User: What surface does this minibinder cover on its target, a bacterial carbonic anhydrase?

Target: MRSRDWLAKVSATAGAQYPFAAILACMDSRTPIEIIFDQGIGDVFGIRIAGNIVNEDVLGSMEYATKVVGTKLLVVLGHTSCGAVKGSIDDAKLGNLTGLLEKIRPAVSASGPGSSKDDAYVTKVAQANVSQAMKEIREKSPTIKAQLDAGTVGLVGAIYDVSTGKVTFLPD

Starting binder: DRERLEALLRFMQAMAEGALDYAREQRERGSRRARRRLRRKFRIVFDVFLAALARYFGDEEEYEEQREYFERRYREVDRLLR

Predicted structure:
Amino acid sequence: MRSRDWLAKVSATAGAQYPFAAILACMDSRTPIEIIFDQGIGDVFGIRIAGNIVNEDVLGSMEYATKVVGTKLLVVLGHTSCGAVKGSIDDAKLGNLTGLLEKIRPAVSASGPGSSKDDAYVTKVAQANVSQAMKEIREKSPTIKAQLDAGTVGLVGAIYDVSTGKVTFLPD
Amino acid sequence: DRERLEALLRFMQAMAEGALDYAREQRERGSRRARRRLRRKFRIVFDVFLAALARYFGDEEEYEEQREYFERRYREVDRLLR
């Protein structure tokens, strides 16, 4: 199977600038994003991973969306009451989940001391975790960084409140 | 499918309202440089939302009302960030 033919077909479709966004979000089912992600390639690229963390394959998926398909908007969407955030606060250990939760630990450290039983503290860590992900995207993907600097792609970070449906944007 | 389209619309509306809230905050506390960067970002965000609205809702009864809503929100966000 030759990737050249695949790229040519995808690029021809991408001239219509669909899907409109790529959204990095958690696996939590309490958001309307889950219904949107059911659509597939025609509408929104959904990148779902516990704790909306950034790794090499998340970056590759974002680069595919913005460079190959032509998607113009990247969203890092955290949420309130995040189980992965709580697990990281508690320093939970469980197989490969341990390594995933360790990616959230710098956000826990940046948030100071607190408890996974304190909803406000969990939200504070979730916010720091989104900010960390935005920084990692810019720092670890020269491709995406060039697009952000040129203004051809936008990167935004936000928190979805699972109880109210409110979206709160976060600074870079 | 209609349920999926409604979820997309609700998400875009929530994002638009969040952008307005953030613009209000940044009008009070943001530097001129930070506000300029946000204007460029939100231009992309709203352009994307208007394109998605046209693509998925262009034949729907509520299209004109929703287009006016997103255009109005964009103008207010941009004004606040000047």

Model: Its first two helices lie across a largely hydrophobic patch of strands and a neighboring helix, edged by loops and charged residues. The structures and all effects on binding are computed predictions, not measurements. Each mutant is compared with its parent, the best design so far.

User: What happens with E3D, R4L, V48L and A52G?

Model: By the model, this mutant is far less likely to bind. The binder's Arg4 loses its salt bridge to the target's Asp38 and hydrogen bond to Gln39, while Gly52 gives up alanine's contact with target Phe20. The pose also shifts. Glycine may weaken helix 2, but no single swap can be blamed.

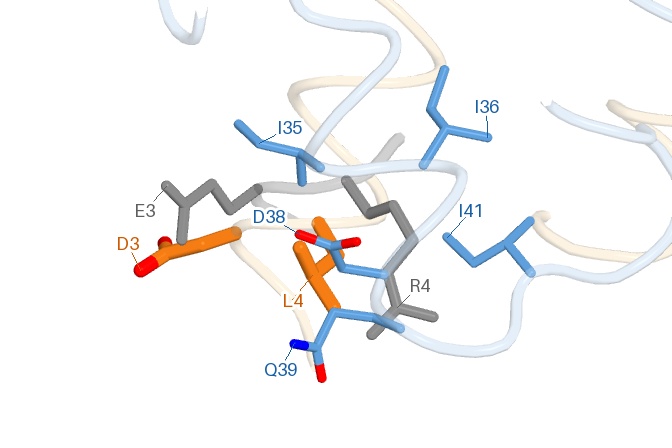
R4L and E3D near target Ile35, Asp38 and Gln39, with old side chains gray, new ones orange and target residues blue. The close-ups each come from a single predicted structure, whose polar contacts are dashed; some don't hold up in repeat predictions, and the text doesn't count them.

User: And Y22F?

Model: It is predicted to be more likely to bind, and becomes the parent. In helix 1, Tyr22 touches only the target's Phe169, whereas Phe22 also reaches Leu170 and Pro171. Removing the hydroxyl probably suits this nonpolar patch.

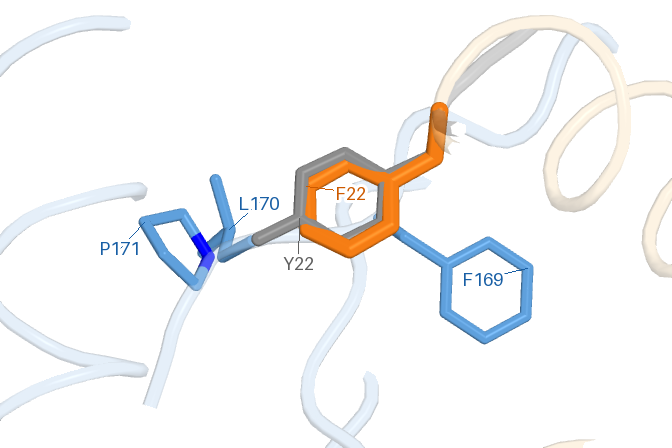
Y22F beside target Phe169, Leu170 and Pro171.

User: What about R4A, A7Y, I44V and R55L?

Model: The model makes binding less likely, so the parent stays. Replacing the binder's Arg4 and Arg55 removes hydrogen bonds to the target backbone at Asp38 and Ala16. The shorter Val44 only grazes target Lys72 and Gly154, while Tyr7 meets target Ile35 just as alanine does. Any of the losses could contribute.

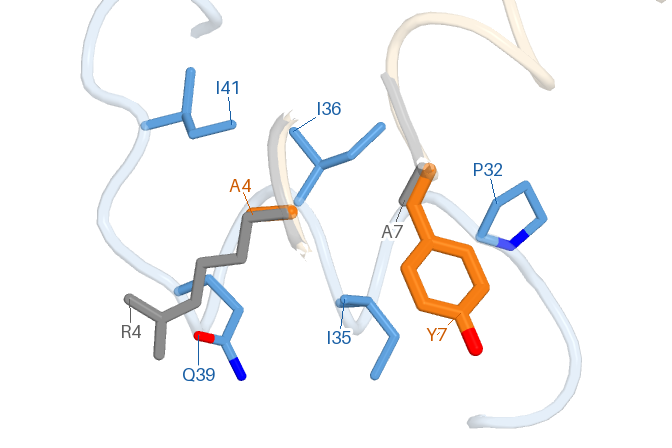
R4A and A7Y near target Ile35, Gln39 and Ile41, with the old binder overlaid on the new pose.

User: How do L5Y, D21N, F22P and F42W fare?

Model: Binding is far less likely in the prediction. Asn21 loses a salt bridge to the target's Lys166, and both Pro22 and Trp42 lose contact with its Phe169. Proline also lacks the backbone hydrogen bond donor that a helix uses, so it may distort helix 1.

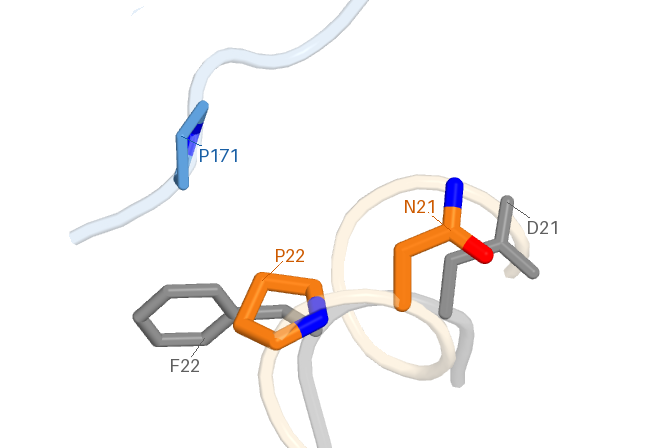
F22P and D21N near target Pro171, with the old binder overlaid on the new pose.

User: And A7L, A51R, A52G and R55Q?

Model: This mutant is much less likely to bind, by the model. Gly52 lets go of the target's Phe20, and Gln55 loses arginine's contacts with target Ala16 and Gln17. Both mutants carrying A52G fall sharply, which casts suspicion on glycine without isolating it.

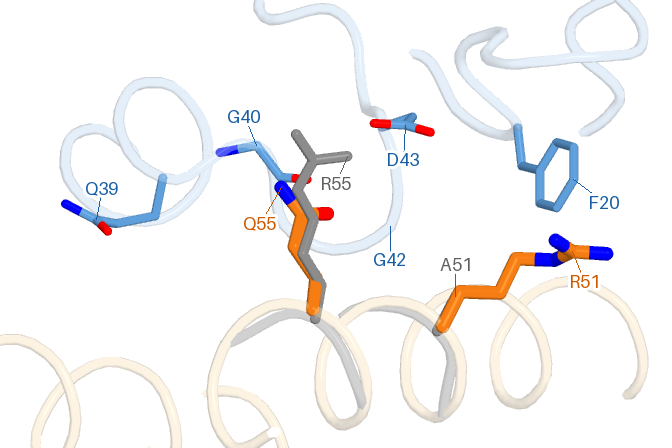
R55Q and A51R near target Phe20, Gly42 and Asp43, with the old binder overlaid on the new pose.

User: What does R4W do?

Model: The predicted chance of binding is about unchanged, and the parent stays. Tryptophan still lies against the target's Gln39 and hydrogen bonds to its backbone at Ile36 instead of Asp38. A positive charge therefore seems dispensable here.

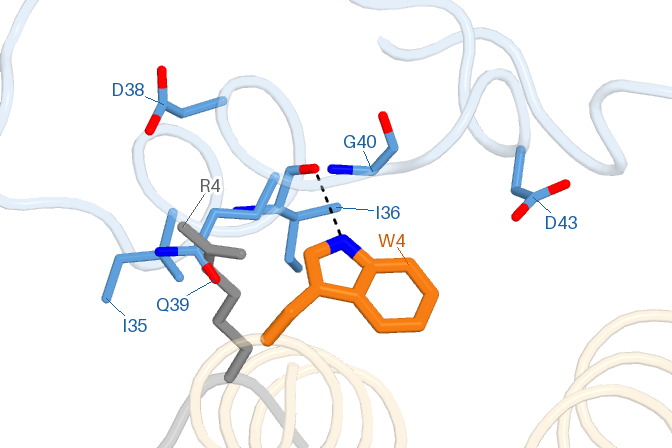
R4W beside target Ile36, Asp38 and Gln39.

User: And A51V?

Model: It is about as likely to bind as the parent, by the model. Neither alanine nor valine at this helix 2 position makes lasting contact with the target.

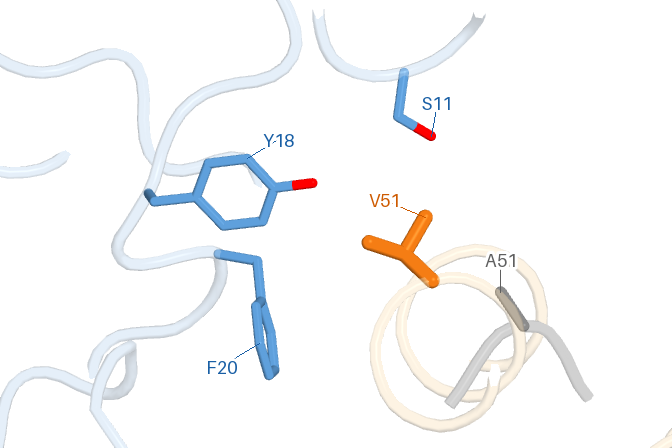
A51V near target Ser11, Tyr18 and Phe20.

User: What about D21E, K41A, D47E and A51L?

Model: The model finds this mutant more likely to bind, and all four swaps carry forward. Leu51 reaches the target's Phe20, Glu21 keeps the salt bridge to its Lys166, and Glu47 has no stable partner there. Ala41 gives up lysine's salt bridge to target Asp172 and hydrogen bond to the Leu155 backbone. The new hydrophobic contact may outweigh those losses, but the pose shifts too, and the credit cannot be assigned.

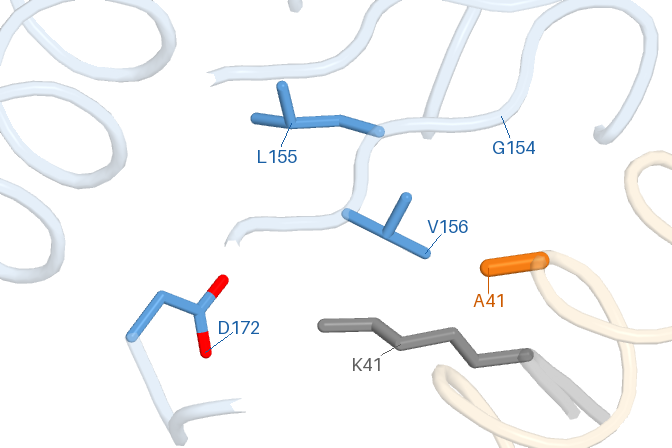
K41A beside target Leu155, Val156 and Asp172.

User: How about V45G, L53F, F57Y and E71H?

Model: Predicted binding becomes far less likely. The binder's Val45 rests against Leu73 and Val156 on the target's strands, whereas glycine only brushes Leu73, probably leaving a gap and loosening helix 2. Binder position 57 also loses a backbone hydrogen bond to the target's Arg4, and Leu51 leaves target Phe20. Positions 53 and 71 stay out of contact.

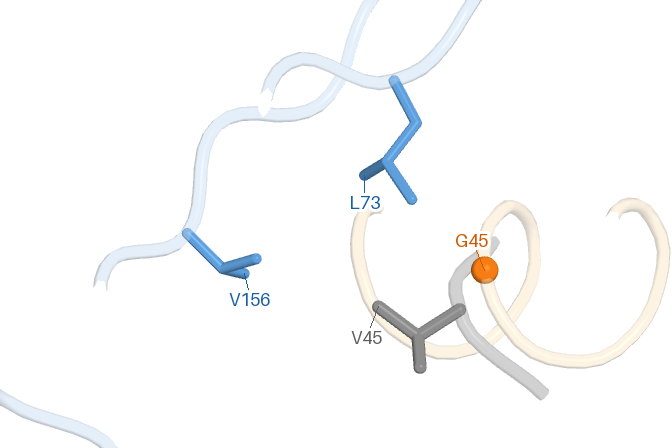
V45G beside target Leu73 and Val156.

User: And R40K, I44Q, Y56R and E60V?

Model: The model sees little change in the likelihood of binding, so the parent remains. Gln44 keeps contact with the target's Lys72 and Leu73. Arg56 trades a hydrogen bond to target Asp43 for bonds to the backbone of Gln39 and Gly40, while Val60 loses a salt bridge to the target's Arg4. These contacts may be adaptable, or the effects may cancel.

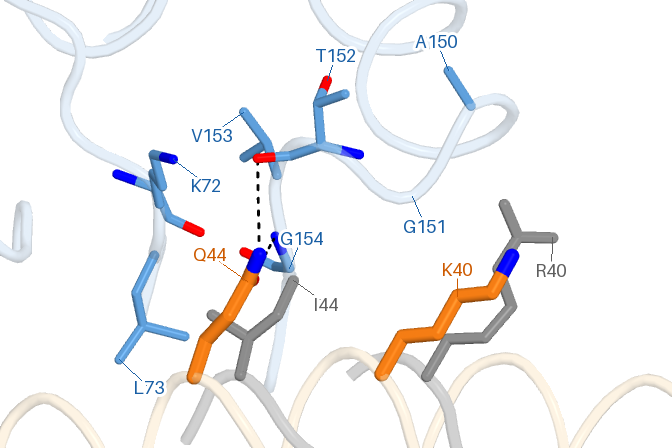
I44Q and R40K near target Lys72, Leu73 and Gly151.

User: What comes of E6R, F22L, A23S and G58D?

Model: Binding is predicted to be about equally likely, and the swaps are not kept. Leu22 still meets the target's Phe169 and Pro171, though not Leu170, suggesting that leucine can stand in for the ring. Binder positions 57 and 58 lose backbone hydrogen bonds to the target's Arg4 with no evident net cost. Positions 6 and 23 remain off the interface.

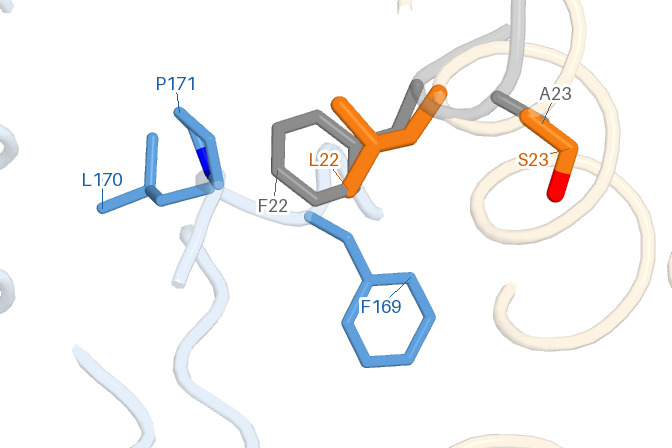
F22L and A23S near target Phe169, Leu170 and Pro171.

User: What does F22Y do in this parent?

Model: It makes the design less likely to bind, by the model. Tyrosine touches the same target residues, Phe169, Leu170 and Pro171, so the contacts alone do not explain the drop. A plausible cause is the cost of taking a hydroxyl out of water and placing it against a nonpolar surface.

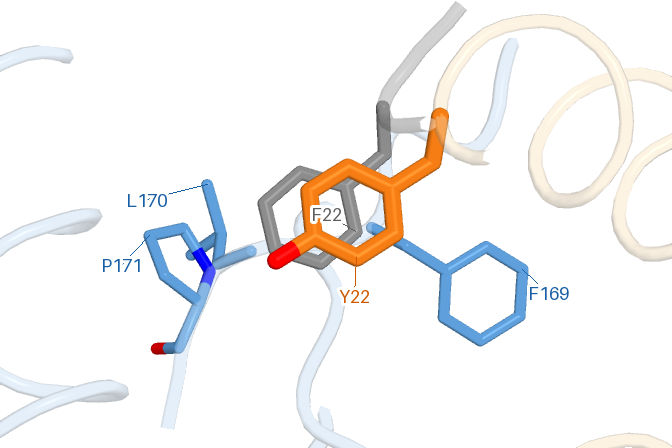
F22Y beside target Phe169, Leu170 and Pro171.

User: And F22I?

Model: The modelled chance of binding holds level, and Phe22 stays. Isoleucine meets the same target residues, suggesting that nonpolar bulk matters more here than an aromatic ring.

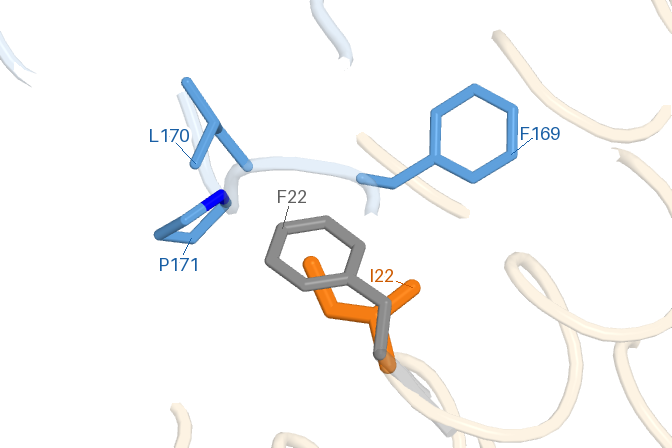
F22I beside target Phe169, Leu170 and Pro171.

User: What about E68R?

Model: By the model, binding is about as likely as before. The swap reverses a charge in helix 3, where neither side chain engages the target steadily.

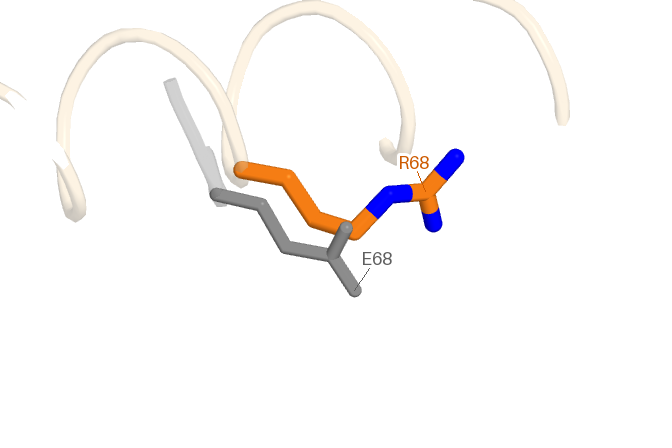
E68R, with no target residue close enough to draw.

User: And E71D?

Model: The predicted likelihood is essentially the same. This helix 3 swap shortens an acidic side chain that has no lasting target contact at either length.

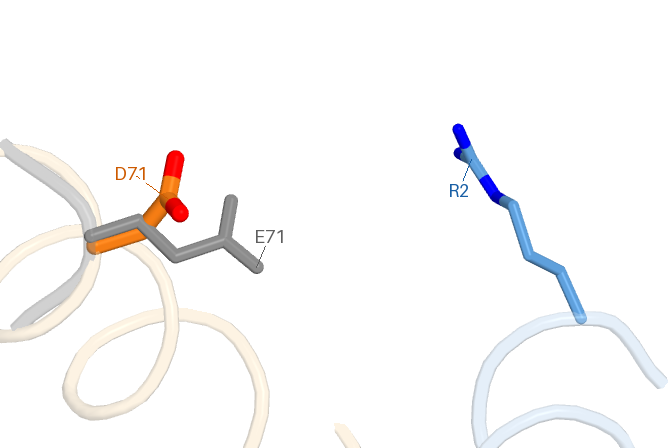
E71D with target Arg2.

User: Which design is best overall, and what does this target want?

Model: The best carries D21E, Y22F, K41A, D47E and A51L. The model finds it more likely to bind than the start and is confident in its interface.

Best design: DRERLEALLRFMQAMAEGALEFAREQRERGSRRARRRLRRAFRIVFEVFLLALARYFGDEEEYEEQREYFERRYREVDRLLR

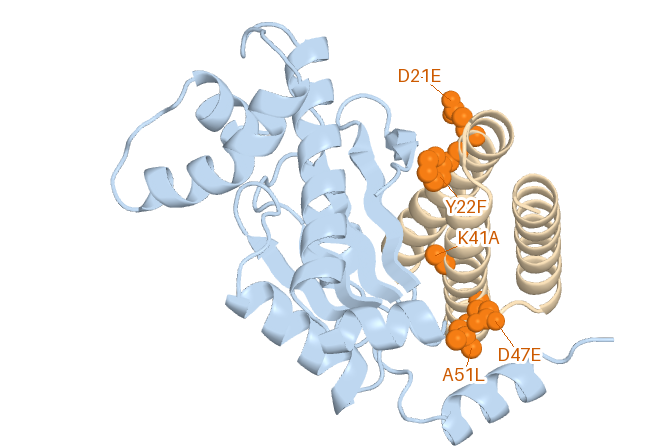
The final complex, with the target pale blue, the binder pale orange and side chains that differ from the start as orange spheres.

The predictions favor a hydrophobic face across two helices. On helix 1, Leu8, Phe11 and Met15 cover the target's Ile36, Leu77, Val167 and Phe169, though these binder positions are never varied. The clearest preference is at binder position 22, against target Phe169 and Pro171: phenylalanine or isoleucine, and probably leucine. On helix 2, the favored design sets Val45 against target Leu73 and Val156, and Val48 and Leu51 against target Phe20, though the evidence comes from combined swaps.

Around that face, the binder's Glu21 pairs with target Lys166 and its Arg55 with target Asp43. Binder position 4 accepts arginine or tryptophan, both large hydrogen bond donors, and single swaps at 68 and 71 make little difference. The predictions argue against tyrosine at 22 and, less certainly, against proline there or glycine at 45 and 52.